User: The target is a bacterial alpha-ketoglutarate-dependent dioxygenase of the AlkB family: ARCESLANTPFNSVLENLYRDGQDSMGWHQDNEPELGRNPVIASLNLGDTRRFVLRNLHCKTQIEYELGHGALLIMAGELQHHWRHCVPKTAKPKGERINLTFRHILNY

The starting design is a 73-residue minibinder: QRRIYRLGDLEVDLERGIFLVRGEDARRDAPEILARILRFLADLEEAESEEEEEAAERRFFDAMEEIERRRQQ

Folding the sequences together gives this model.
């Protein structure tokens, strides 16, 4: 992504995660730290090999899955973090490297 | 009763607050698409009526249609 374009957004934080192969993963979690505010907008940019991204509802059995390939941009907004956990599961399938850039806005503390 | 809007490489689940843009060509437009999503979310937060919400949706999807049209040319 172009740094100048991202500098014109409300985001002031970026988290970088490298997935070297299918055994690197992201466990179930929510982006709900208090410094993010009540209804954070999370922008996730995915570079490299395709990985599954899974959201699971906290209150019922509903699950949503996406295949996030190179260049995929996922925005999670609204009340999503109040009702859904998300993860990137491990896989035995051969996978190359993936880099995820997660953009967030950290509120004034 | 999940409603998913799809336009080109864009997929939107408004109820759940999910916006997804896939495809290699979408990377070129990602900053503009993100800006429009952020404007849309702000418009929804500021809206005081169903009419204002509908207008915000129209503006957002019109912008997405324009981006898709440019991409195909």
């Amino acid at each position: 992504a172009r740094c100048e374009s991202l500098a014109n957004t409300p985001f002031n934080s970026v988290l970088e995660n490298l997935y070297r192969d299918g055994q690197d993963s992201m466990g179930w979690h929510q982006d709900n730290e208090p410094e993010l505010g009540r209804n954070p907008v999370i922008a996730s940019l995915n570079l490299g090999d395709t990985r599954r991204f899974v959201l699971r509802n906290l209150h019922c059995k509903t699950q949503i899955e996406y295949e996030l390939g190179h260049g995929a941009l996922l925005i999670m907004a609204g009340e999503l973090q109040h009702h859904w956990r998300h993860c990137v599961p491990k896989t035995a399938k051969p996978k190359g490297e993936r880099i995820n850039l997660t953009f967030r806005h950290i509120l004034n503390y | 009763q999940r409603r998913i809007y799809r336009l080109g490489d864009l997929e939107v689940d408004l109820e759940r607050g999910i916006f997804l843009v896939r495809g290699e060509d979408a990377r070129r437009d990602a900053p503009e698409i993100l800006a429009r999503i952020l404007r849309f979310l702000a418009d929804l937060e500021e809206a005081e009526s169903e009419e204002e919400e509908e207008a915000a949706e129209r503006r957002f999807f019109d912008a997405m249609e324009e981006i898709e049209r440019r991409r195909q040319q």

How does it sit?

Advisor: All structures and outcomes here are computational predictions, with nothing measured. The binder's third strand pairs with the target, Gly17, Phe19 and Val21 making backbone hydrogen bonds to target Ala77, Ile75 and Leu73. Between them, Ile18 and Leu20 cover a hydrophobic patch around target Tyr66. The binder's first helix adds Leu34, Ile37, Leu38 and Leu41.

User: What does Arg16Lys/Arg22Ala do to the binder?

Advisor: Loop residue Arg16 rests against target Ile64 and Trp84, while Arg22 grazes target Glu67 and Ala72. Predicted binding is about unchanged, and neither mutation is kept. Lysine retains both partners, suggesting either long side chain serves.

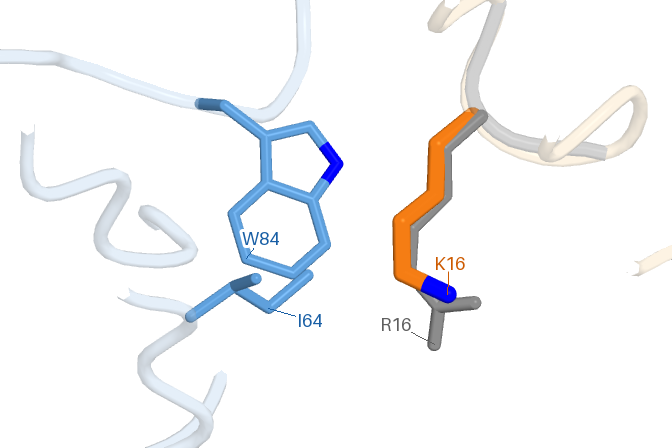
Arg16Lys beside target Ile64 and Trp84, with the old side chain gray, the new orange and target residues blue. Each close-up shows one of several predicted models, with close polar atoms joined by dashes; only those that persist from model to model count as bonds in the text.

User: And Ile18Asn/Leu20Tyr?

Advisor: Ile18 contacts target Tyr66 and Leu80; Leu20 contacts target Tyr66, Leu68 and Leu74. The variant ranks far lower, with no reliable pose. Polar asparagine may suit this greasy patch poorly, or tyrosine may crowd it.

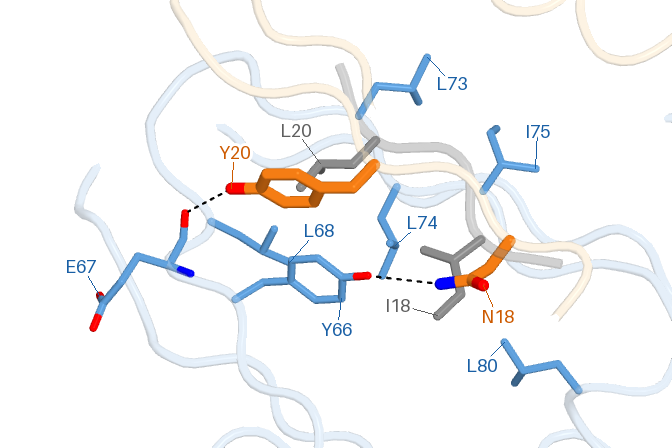
Ile18Asn/Leu20Tyr near target Tyr66, Leu68, Leu74 and Leu80.

User: What about Ile18Asp/Phe19Asp?

Advisor: Ile18 sits on that patch, and Phe19 lies against target Ile75. Predicted affinity is far lower, and the binder's placement is uncertain. Burying carboxylates among hydrophobic residues is probably costly.

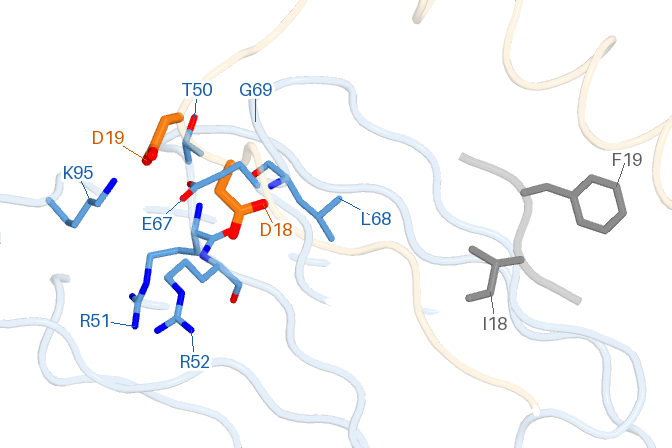
Ile18Asp/Phe19Asp overlaid on the earlier pose, with target Arg52, Glu67 and Leu68.

User: Glu11Asp/Phe19Met/Leu34Phe?

Advisor: Glu11, on the second strand, brushes target Tyr66. Phe19 and Leu34 share target Ile75, and Leu34 also meets target Phe11. The mutations are predicted to destabilize the complex greatly. Asp11 has no steady partner, Met19 preserves its contacts, and Phe34 adds target Ala43, but Leu38 loses target Thr9 and Pro10. The larger ring may displace the helix, though no mutation is isolated.

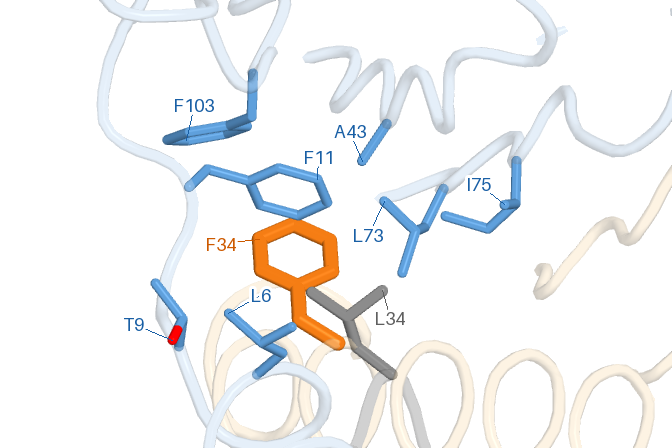
Leu34Phe among target Phe11, Ala43 and Ile75.

User: How does Leu38Ile/Leu41Ile fare?

Advisor: Leu38 touches target Thr9, Pro10 and Phe11; Leu41 touches target Val41 and Ala77. It ranks about level, so the starting design stays. Of those contacts only Thr9 goes, suggesting both sites tolerate similarly sized aliphatic residues.

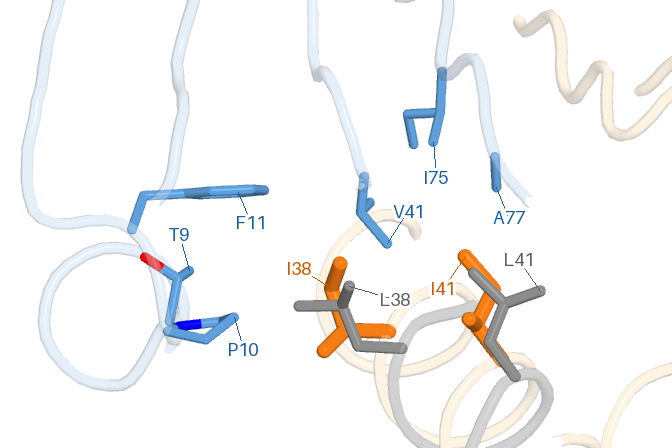
Leu38Ile/Leu41Ile with target Pro10, Phe11, Val41 and Ala77.

User: And Gly17Arg/Asp25Leu?

Advisor: Gly17 offers just its backbone bond to target Ala77, and Asp25, in the helix, has no steady contact. Predicted binding is stronger, making this the best design so far. Arg17 keeps the bond and lies against target Ala77 and Gly78, while Leu25 remains unengaged. The added packing plausibly helps, but either mutation could contribute.

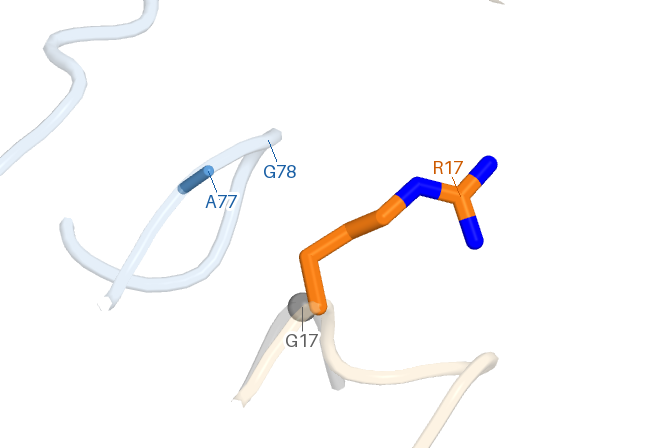
Gly17Arg beside target Ala77 and Gly78.

User: With both carried forward, what does Leu20Gly/Val21Pro/Arg22Asp do?

Advisor: Leu20 covers the hydrophobic patch, Val21 pairs with target Leu73, and Arg22 now hydrogen-bonds to the backbone of target Glu67. The variant ranks far lower and has no dependable pose. Glycine removes a side chain and proline a backbone hydrogen-bond donor, probably undermining the strand pairing.

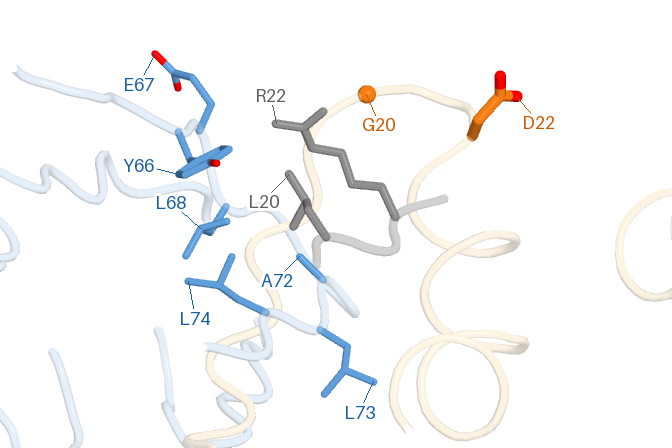
Leu20Gly/Arg22Asp overlaid on the earlier pose, with target Tyr66, Glu67 and Leu68.

User: Val21Ile/Leu34Arg/Leu38Lys?

Advisor: Val21 bonds to target Leu73, while both leucines touch target Phe11. Predicted affinity is much lower. Ile21 keeps its bond, Arg34 leaves target Phe11 and Ile75 for Leu73, and Lys38 bonds to the backbone of target Thr9. Placing charges on this nonpolar surface likely costs more than that bond repays.

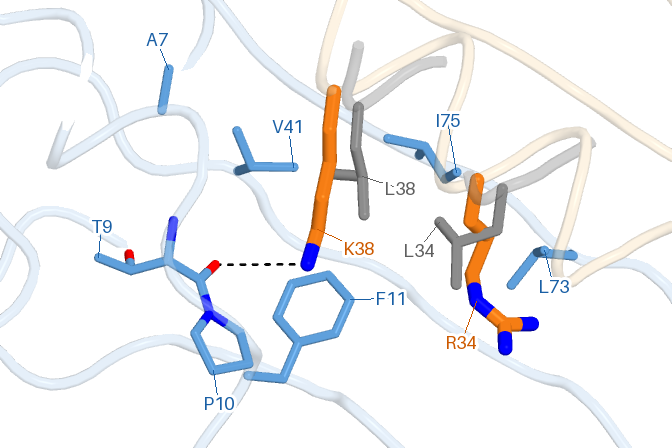
Leu34Arg/Leu38Lys near target Thr9, Phe11 and Leu73.

User: What about Arg16Ile/Arg17Thr/Phe19Tyr?

Advisor: Arg16 meets target Ile64 and Trp84, Arg17 target Ala77 and Gly78, and Phe19 target Ile75. Predicted binding is far weaker, with no trustworthy pose. Branched residues might strain the strand's entrance, or tyrosine's hydroxyl might be awkward to bury.

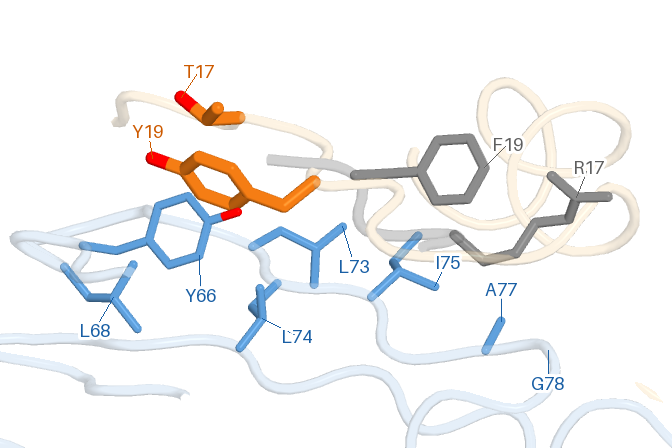
Arg17Thr/Phe19Tyr with target Ile75, Ala77 and Gly78.

User: And Arg17Gly/Phe19Tyr/Arg27Leu?

Advisor: Arg17 and Phe19 have those same partners; helix residue Arg27 currently has no steady one. This ranks far lower. Tyr19 holds its contacts and Leu27 gains some, including target Leu45 and Leu47. However, Gly17 keeps only its backbone bond, and binder Arg2 loses its hydrogen bond to target Tyr66. Those losses or the added hydroxyl may outweigh the gains.

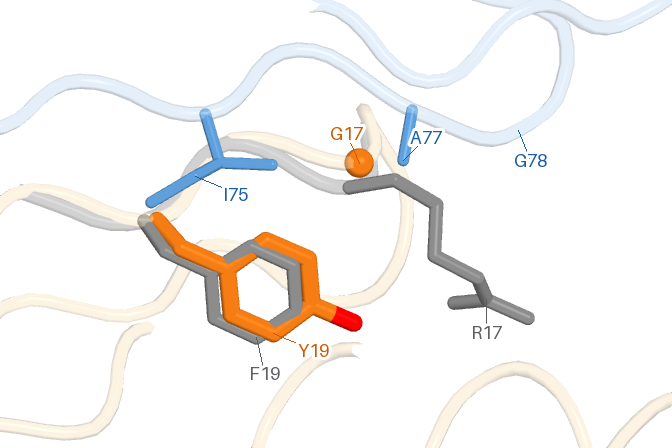
Arg17Gly/Phe19Tyr beside target Ile75, Ala77 and Gly78.

User: Arg22Val/Leu41Tyr?

Advisor: Arg22 bonds to target Glu67, and Leu41 nestles against target Val41 and Ala77. The pair is predicted to destabilize the complex severely, leaving its geometry uncertain. Since replacing Arg22 was tolerated in the starting design, tyrosine's bulk is the likelier cause.

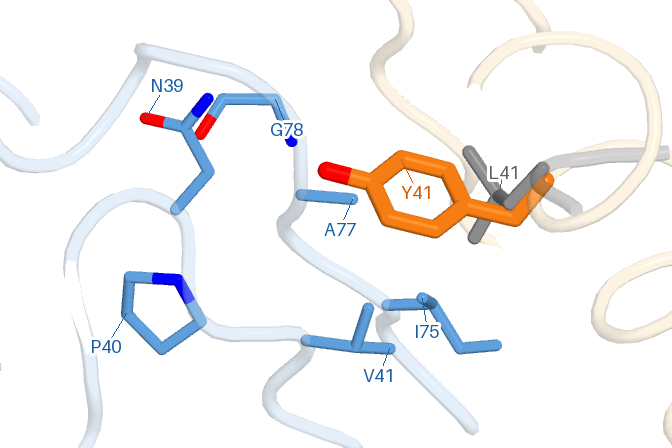
Leu41Tyr overlaid on the earlier pose, with target Val41 and Ala77.

User: How about Glu11Ile/Phe19Leu/Leu20Tyr?

Advisor: Glu11 skims target Tyr66, Phe19 contacts target Ile75, and Leu20 covers the hydrophobic patch. Predicted affinity is far lower, and no reliable pose emerges. Both rounds containing Tyr20 fare badly, consistent with crowding, though neither isolates it.

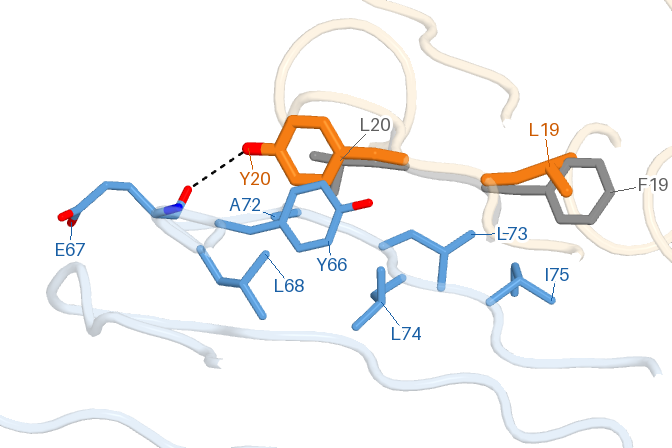
Phe19Leu/Leu20Tyr near target Tyr66, Leu68 and Ile75.

User: Val21Leu/Ala35Leu/Ile37Lys?

Advisor: Val21 pairs with target Leu73; on the helix, Ala35 lacks a steady contact and Ile37 leans on target Ile75. The design ranks far lower and cannot be placed confidently. Lysine's charge at a hydrophobic contact is one plausible reason.

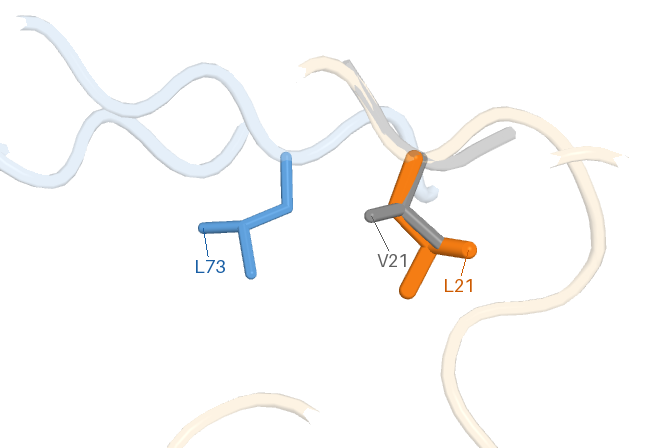
Val21Leu beside target Leu73.

User: What does Arg17His/Ile18Phe do?

Advisor: Arg17 lies on target Ala77 and Gly78, and Ile18 on target Tyr66, Leu74 and Leu80. Predicted binding is much weaker. His17 retains its contacts and Phe18 adds target Leu55 and Met76. Binder Glu11 gains a hydrogen bond to target Tyr66, but binder Arg2 and Arg22 lose theirs. Accommodating the ring may disturb neighboring contacts.

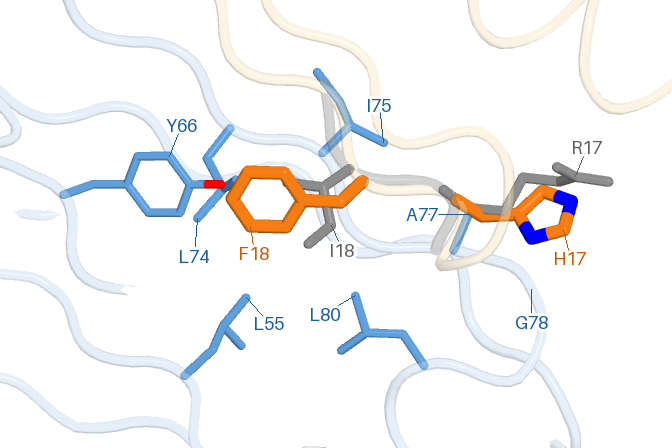
Arg17His/Ile18Phe among target Leu55, Tyr66, Ala77 and Leu80.

User: And Leu34Phe/Ala35Phe?

Advisor: Leu34 touches target Phe11 and Ile75, while Ala35 has no regular partner. This ranks lower. Phe35 stays unengaged, Phe34 again reaches target Ala43, and Leu38 loses target Phe11. Both Phe34 variants thus cost Leu38 some packing, suggesting the ring crowds it.

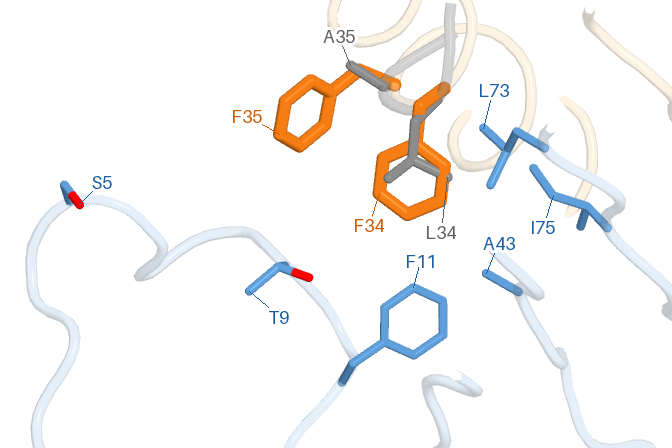
Leu34Phe/Ala35Phe near target Phe11, Ala43 and Ile75.

User: Asp13Glu/Arg17Lys/Leu41Phe?

Advisor: Asp13, on the second strand, grazes target Ile64. Arg17 contacts target Ala77 and Gly78, and Leu41 target Val41 and Ala77. Predicted affinity is far lower, without a dependable pose. As with tyrosine, an aromatic ring may be too large for binder position 41.

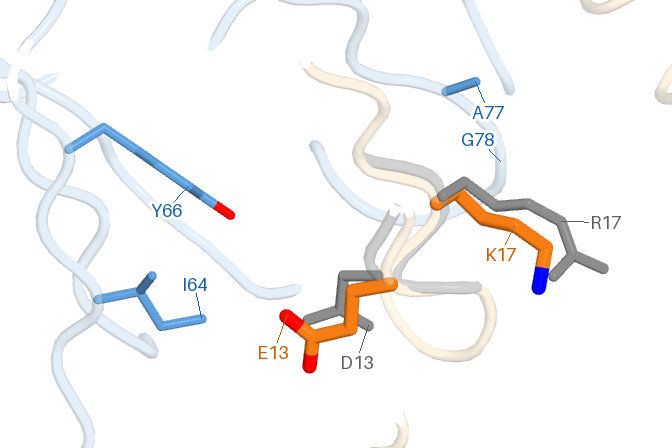
Asp13Glu/Arg17Lys with target Ile64, Ala77 and Gly78.

User: What about Asp9Phe/Ala30Leu/Leu41Ile?

Advisor: Loop residue Asp9 and helix residue Ala30 lack steady contacts; Leu41 meets target Val41 and Ala77. The mutations are predicted to stabilize the complex and are kept. Ile41 holds the same partners, Phe9 finds none, and Leu30 brushes target Ser5 and Leu73.

Elsewhere, Gly23 gains a backbone bond to target Gly71, Arg22 loses its bond, Leu34 trades target Phe11 and Ile75 for Leu6, and Arg27 nears the like-charged target Arg2. Extended backbone pairing may explain the gain, but the contacts don't show which mutation is responsible.

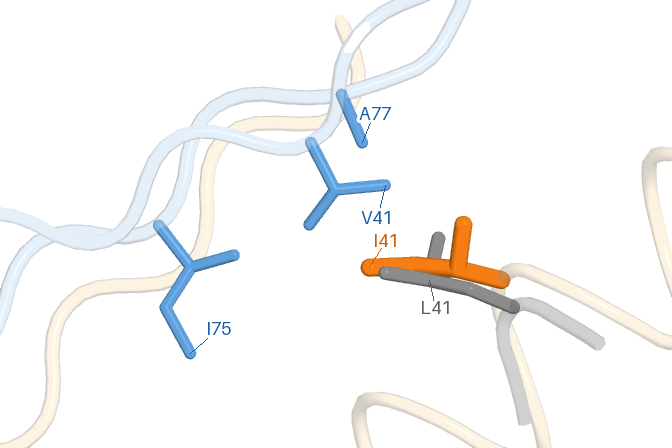
Leu41Ile beside target Val41, Ile75 and Ala77.

User: Which design is best overall?

Advisor: The one carrying Asp9Phe/Gly17Arg/Asp25Leu/Ala30Leu/Leu41Ile, which ranks far higher than the start and has a confidently predicted interface: QRRIYRLGFLEVDLERRIFLVRGELARRDLPEILARILRFIADLEEAESEEEEEAAERRFFDAMEEIERRRQQ

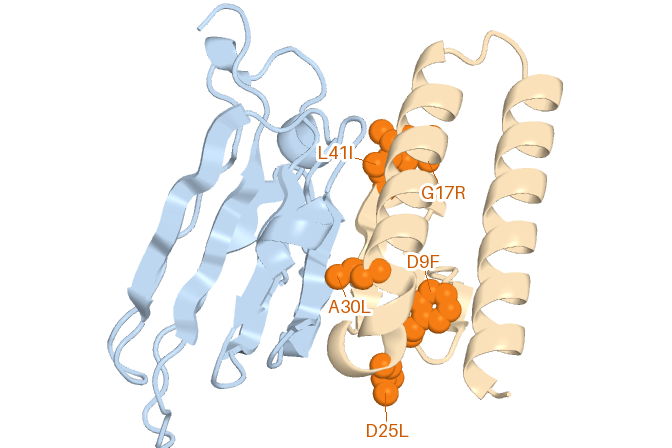
The final complex, with the target pale blue, the binder pale orange and side chains differing from the start as orange spheres.

User: What does this target want from a binder?

Advisor: The predictions favor backbone pairing from binder positions 17, 19, 21 and 23 to target Ala77, Ile75, Leu73 and Gly71. Along that stretch they favor arginine at 17, phenylalanine at 19, and aliphatic residues at 18 and 20 over target Tyr66 and Leu74. Nearby, arginine or lysine at 16 covers target Ile64 and Trp84, and binder Arg2 bonds to target Tyr66. On the helix, they favor leucine or isoleucine at 34, 37, 38 and 41.

Because mutations came in groups, individual preferences remain inferences. Still, the predictions argue against polar or charged residues at the hydrophobic contacts, glycine at 20 with proline at 21, tyrosine at 19, and aromatic rings at 18, 20, 34 or 41, even where a ring adds contacts.